Our target is a bacterial protein containing a nucleotidyltransferase domain. The site is a patch where helices, strands and loops meet, and the binder is a nanobody. Read every effect on binding here as a prediction drawn from modeled structures, with nothing measured.

The target sequence is: MVDATVMSAIRAYLDQVREAGIHVSRAVLFGSHARGQGGPDSDIDLVVIAPEFDPRPDRELVRRLWRVRATSDSRIEPIAAGVRQWEREDGSALLELARREGVEVG

The starting nanobody is: QVQLVESGGGLVQAGGSLRLSCAASGSTSSIYVNGWYRQAPGKERELVAAIRVGTLKQYYADSVKGRFTISRDNAKNTVYLQMNSLKPEDTAVYYCAAEVDYGRYYYWGQGTQVTVSS

A model of the two together, with the target as the first chain:
Amino acid sequence: MVDATVMSAIRAYLDQVREAGIHVSRAVLFGSHARGQGGPDSDIDLVVIAPEFDPRPDRELVRRLWRVRATSDSRIEPIAAGVRQWEREDGSALLELARREGVEVG
Amino acid sequence: QVQLVESGGGLVQAGGSLRLSCAASGSTSSIYVNGWYRQAPGKERELVAAIRVGTLKQYYADSVKGRFTISRDNAKNTVYLQMNSLKPEDTAVYYCAAEVDYGRYYYWGQGTQVTVSS
């Protein structure tokens, strides 16, 4: 059960990421907000899945995710993942947690 | 390049505790996530715990929540796994991992054996 204001912040962030030229195909919320246990100061742990991050996220594109965060919601902790990277289960710790415990949100 | 060296493994009775250490050297300033994984014989390697370097936020697999604690000493570039209330099913080789450049590169240690006797 994800708080409605958190969902609104995520949607606004993803819209801005798309406006920045990243073709977000999916997004996965994990962590305390995905479990309905997040407080107002809790991080919003968010995997952003886009083809531009395949085969591995490029540093410049990852920086773009953080720049968009700076003008959106500072609680958002973005994690870049390629579409194929997400599907192939490459050995990233945070992606593995997101696959197990996350809620798709966009 | 990042080199990772694990230590602290060994044999312990069920209910006991061990503390694993993983020292990082080399180009460590771009590490953004450290993780501990384990692999038991005949099983796939699985994530145990992870920590974000900048925020020190911790993440755990359900099987170890409440028993294991991951921490990091940023000054020493060392990550720790405190393992309490150990069970025989925790027996595995434990590997330290470092994720660099937001997941662009992954580095692994050689592993340290943890054996929990019943």

Numbering runs sequentially along each chain, without an antibody scheme. At the outset, the nanobody's V33, L47 and Y59 rest on a nonpolar surface formed by the target's F30, A93, L94 and L97. Its R52 and K57 face the target's acidic D43, D45 and E77, while its CDR3 loop reaches the target's R59, V62 and S92. Each variant is compared with the parent, the best design up to that point.

We begin with Y to L at position 59, D to N at 101 and R to G at 104, which together are predicted to weaken binding. In the parent, Y59 lies against the target's F30, L94 and L97 and hydrogen-bonds to D45, while binder D101 and R104 form salt bridges with target R59 and D58. The variant has no reliable pose, so we cannot apportion the loss.

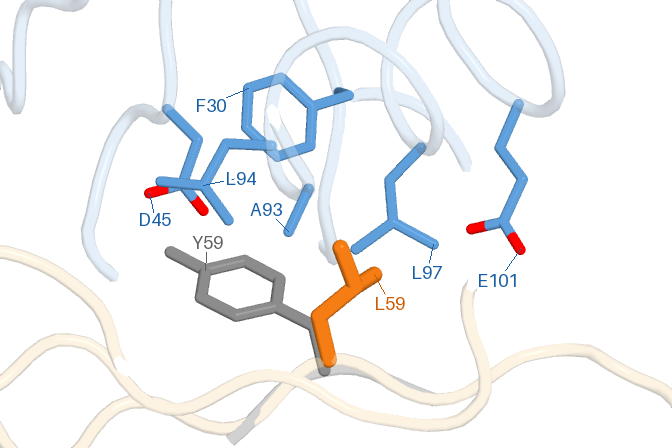
Y to L at position 59, overlaid on the parent's pose, with the old side chain gray, the new one orange and target residues including F30, D45 and L97 blue. Throughout, dashed lines are the polar contacts of just the one model drawn; the description keeps to bonds found in a majority of the models.

Changing A to S at position 50, in CDR2, is computed to be strongly unfavorable. The alanine just grazes the target's A93 and L94, and with serine the model cannot settle on a pose. A hydroxyl may be costly in such nonpolar surroundings.

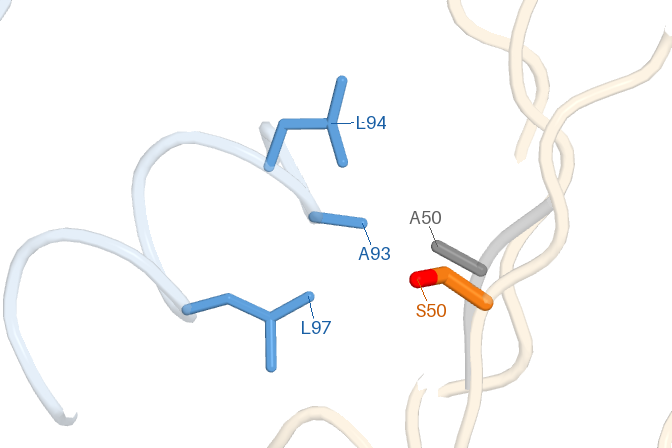
A to S at position 50, near target A93, L94 and L97.

Next, Y to R at position 59 with D to N at 101 is predicted to weaken binding greatly. No dependable pose emerges. Arginine could in principle pair with the target's D45, but it probably replaces the ring poorly against F30 and the leucines, and asparagine lacks the charge for the bridge to target R59.

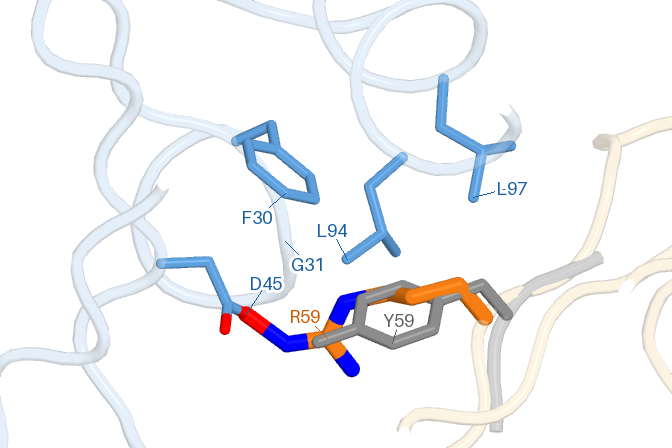
Y to R at position 59, near target F30, D45, L94 and L97.

Substituting Y to M at position 32, in CDR1, is computed to be neutral. The tyrosine only brushes the target's S92, and methionine finds no lasting partner. Salt bridges from binder K65 to target E101 and from binder D101 to target R59 also disappear, suggesting they contribute little.

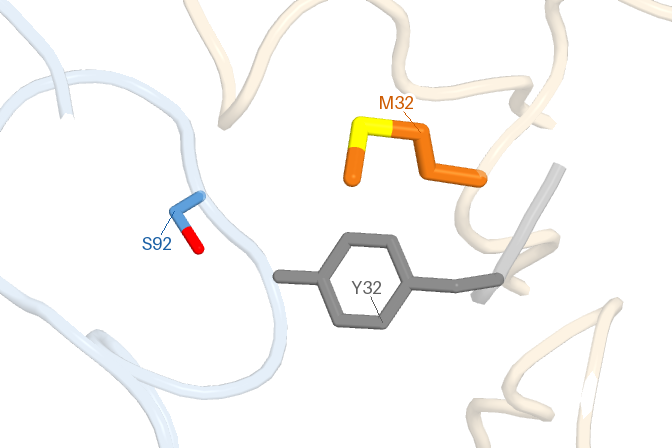
Y to M at position 32, beside target S92.

The combination of K to R at position 57, Y to G at 102 and Y to Q at 106 is computed to be unfavorable. Arginine keeps lysine's bridges to the target's D43 and D45. Glycine, however, gives up the contact with target V62, and glutamine trades packing against G91 and S92 for a hydrogen bond to G91's backbone. Losing the aromatic rings is a plausible cause.

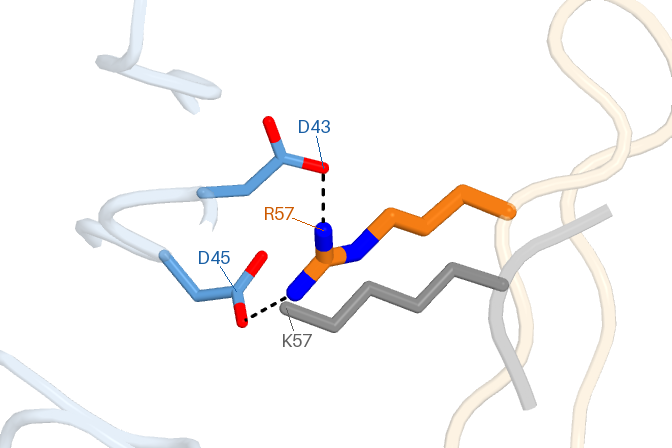
K to R at position 57, facing target D43 and D45.

Binding is predicted to weaken with Y to M at position 59 and Y to T at 106. Methionine covers the same nonpolar target residues but loses the hydrogen bond to D45. Threonine, like glutamine, bonds to the target's G91 backbone in place of the ring's packing. Either change could be responsible.

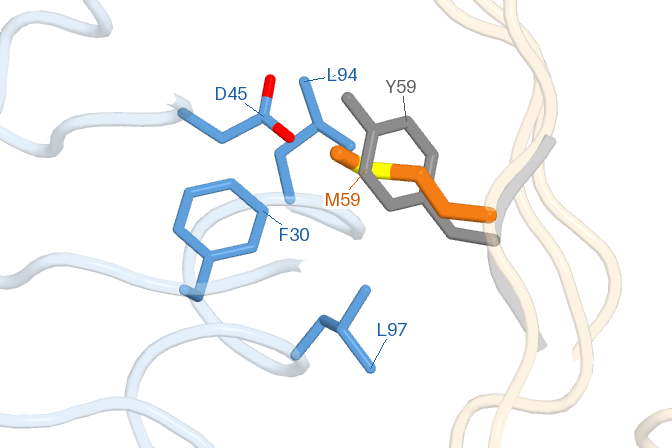
Y to M at position 59, against target F30, D45, L94 and L97.

Now take G to D at position 54, K to R at 57 and R to I at 104, a set computed to be unfavorable. Where glycine had no stable contact, aspartate puts negative charge near the target's E77, probably causing repulsion. R57 preserves the existing bridges, while I104 exchanges the bridge to target D58 for packing against R56 and P57.

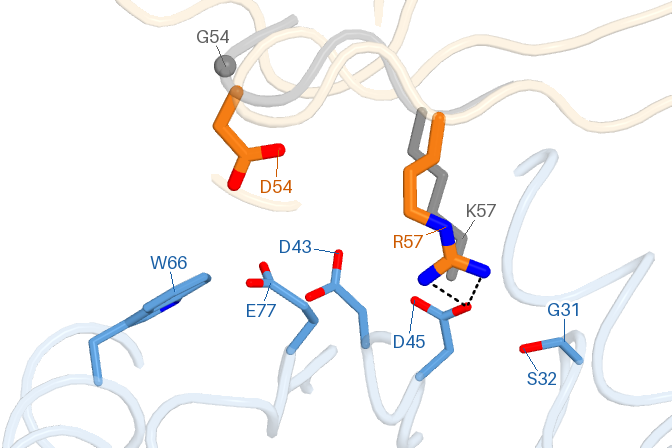
K to R at position 57 and G to D at 54, near target D43, D45 and E77.

Pairing E to D at position 99 with Y to R at 106 is predicted to strengthen binding. The shorter D99 loses its hydrogen bond to the target's S92 but holds the A93 backbone. R106 lies along G91 and S92, as tyrosine did, and adds a salt bridge to target E96, which binder Y37 now also hydrogen-bonds. Engaging E96 may explain the gain, though neither substitution is tested alone. This variant becomes the parent.

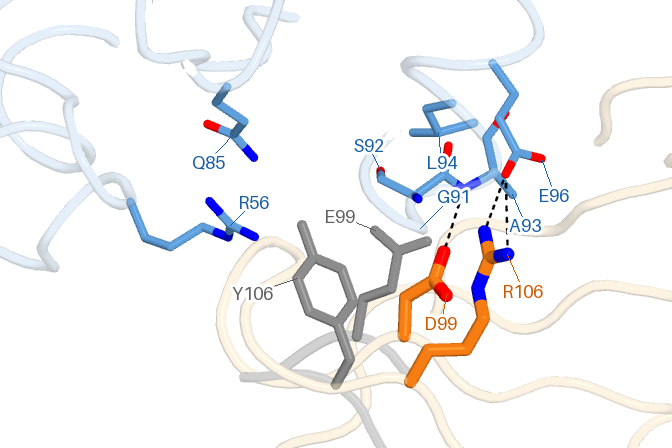
Y to R at position 106 and E to D at 99, near target G91, S92, A93 and E96.

On that background, R to V at position 104 is computed to be favorable. In this parent the arginine sits against the target's R56, placing like charges together. Valine keeps the contact without the charge, which presumably relieves repulsion. We carry it forward.

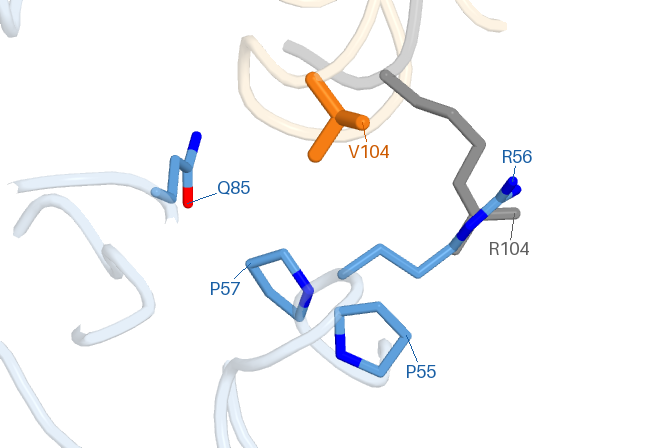
R to V at position 104, beside target R56 and P57.

A large weakening of binding is predicted for R to L at position 52, D to E at 101 and G to L at 103. Binder R52 bridges to the target's E77, hydrogen-bonds to the P78 backbone and leans on L94; leucine merely skims L94. Binder E101 retains aspartate's current bridge to target R56, and L103 gains contacts with Q85 and L95, but the links to E96 vanish. These polar losses likely outweigh the new packing.

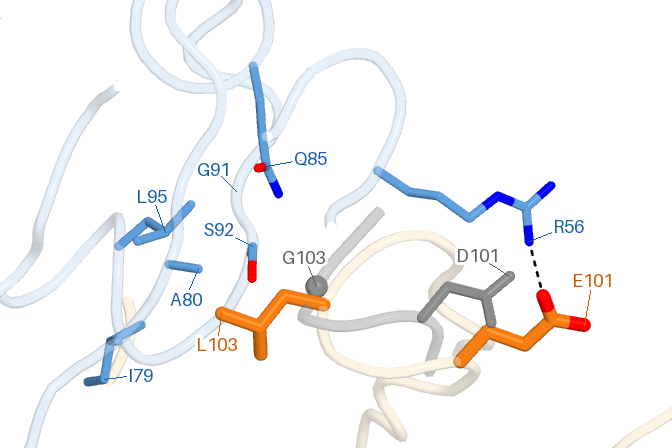
G to L at position 103 and D to E at 101, near target R56, Q85 and L95.

Changing S to G at position 30 is computed to be unfavorable. Neither residue makes steady contact with the target, and binder Y32 even regains a hydrogen bond to target S92, so the contacts do not explain it. Glycine might make CDR1 too flexible.

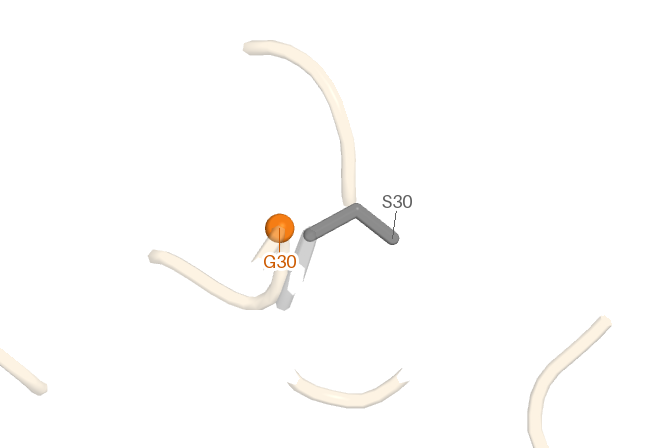
S to G at position 30, with no target residue close enough to draw.

With A to V at position 50 and V to W at 104, predicted binding is essentially unchanged. V50 meets the target's A93 and L97, while binder L47 loses touch with A93. Tryptophan spreads well beyond R56, hydrogen-bonding to target P55, Q85 and R88. A broader contact surface need not bring a predicted gain.

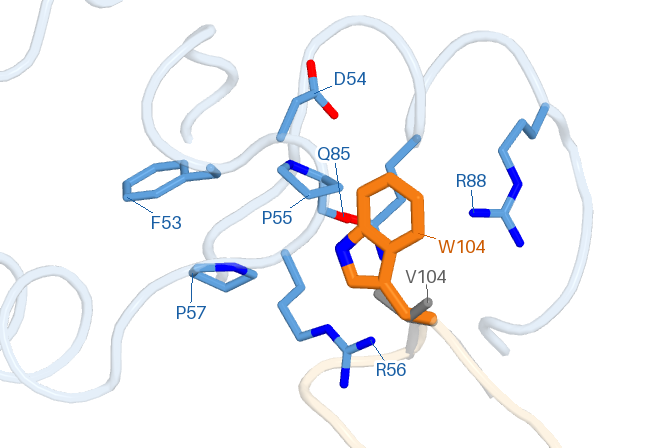
V to W at position 104, among target P55, R56, Q85 and R88.

On its own, V to I at position 104 is computed to be neutral. Isoleucine extends the contact from the target's R56 to P57 and Q85. Being uncharged seems to matter more here than size, and the parent keeps valine.

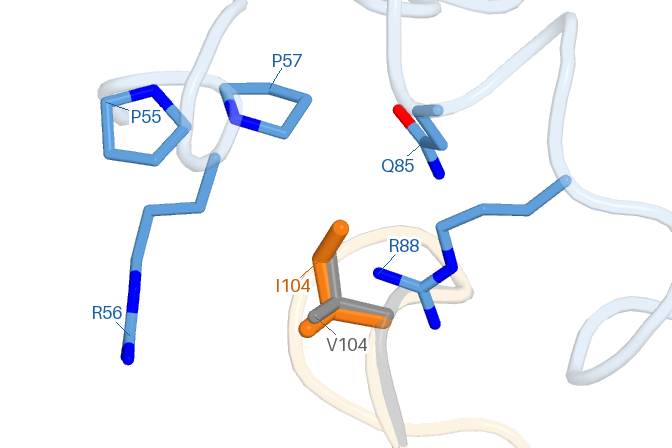
V to I at position 104, near target R56, P57 and Q85.

Together, A to F at position 50, T to N at 55 and R to N at 106 are computed to be highly unfavorable. F50 presses on the target's A93, L94 and L97, while position 55 stays marginal. N106 loses the bridge to target E96, the pose shifts, and binder K57 releases target D45. The bulky ring may displace the nanobody, though the lost charge could matter as much.

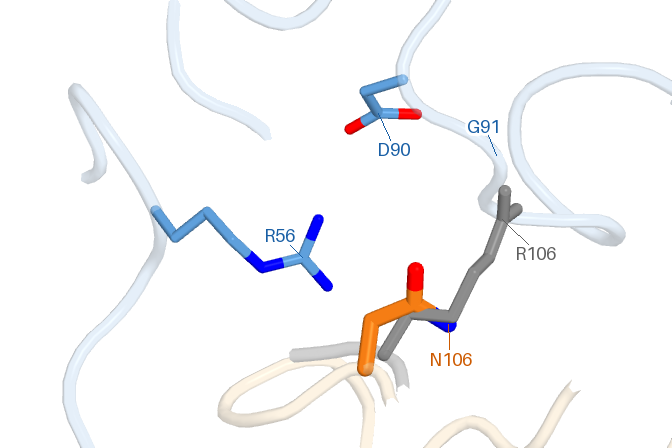
R to N at position 106, with the parent overlaid on the new pose, near target R56, D90 and G91.

Combining D to R at position 101 with Y to V at 102 is predicted to weaken binding sharply. Reversing the charge removes the bridge to the target's R56 and leaves arginine without a partner. Valine loses tyrosine's packing against target P57 and V62 and its backbone hydrogen bond to Q85. CDR3 apparently loses much of its grip.

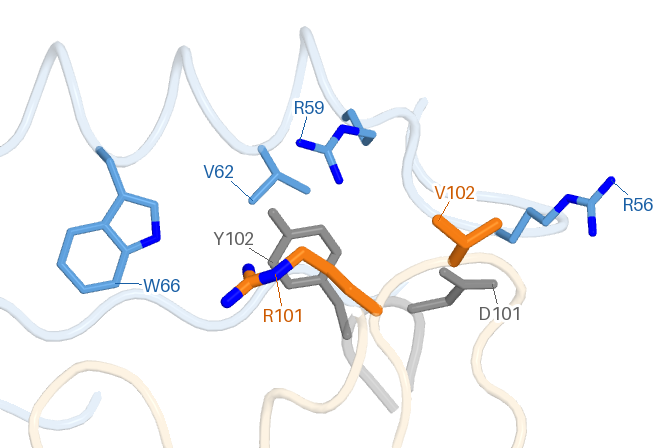
Y to V at position 102 and D to R at 101, with the parent overlaid on the new pose, near target R56, R59 and V62.

The pair K to F at position 57 and R to N at 106 is computed to be very unfavorable. These remove the positive charges that meet the target's D43, D45 and E96. No trustworthy pose results, consistent with the interface depending on those salt bridges.

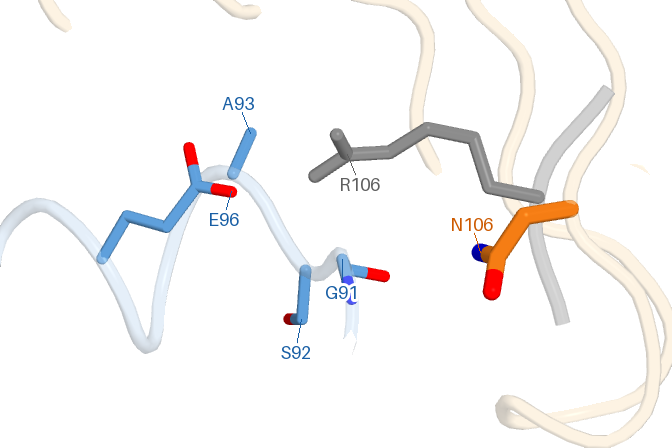
R to N at position 106, overlaid on the parent's pose, near target G91, S92 and E96.

Then Y to D at position 32, K to R at 57 and Y to D at 105 are together predicted to strengthen binding. D32 gives up only glancing contacts. R57 keeps the bridges to the target's D43 and D45 and also touches E77. In place of tyrosine's hydrogen bond, D105 forms a salt bridge with target R56, joining binder D101 there. Better charge pairing is a reasonable explanation, although no single substitution can take the credit. This variant becomes the parent.

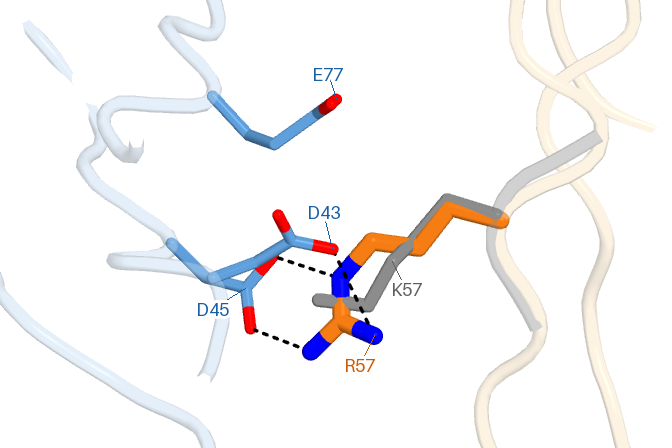
K to R at position 57, beside target D43, D45 and E77.

That design is the best overall, carrying D32, R57, D99, V104, D105 and R106. Its modeled interface is confident, and it is predicted to bind far more strongly than the starting nanobody.

Its sequence is: QVQLVESGGGLVQAGGSLRLSCAASGSTSSIDVNGWYRQAPGKERELVAAIRVGTLRQYYADSVKGRFTISRDNAKNTVYLQMNSLKPEDTAVYYCAADVDYGVDRYWGQGTQVTVSS

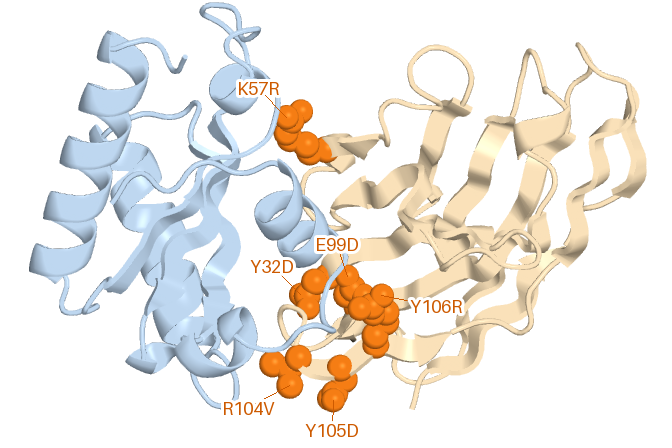
The final complex, with the target pale blue, the binder pale orange and the side chains that differ from the start as orange spheres.

So what does this target want? The predictions favor a nonpolar center surrounded by matched charges. Binder V33, L47 and Y59 cover the target's nonpolar surface around L94 and L97, with Y59 also bonding to D45. Binder R52 and a basic residue at 57 meet the target's D43, D45 and E77, and R106 and Y37 engage E96, while D99 holds the A93 backbone. Around the target's R56, the predictions favor acidic residues at binder 101 and 105, a nonpolar one at 104, and tyrosine at 102 against target P57 and V62.

They argue against serine at binder 50, glycine at 30, and arginine at 104 when it sits beside target R56. More tentatively, since these changes came in combinations, they discourage a bulky ring at 50, an acid at 54, reversing the charge at 101, replacing the tyrosines at 59 and 102, and removing the positive charges at 52, 57 and 106.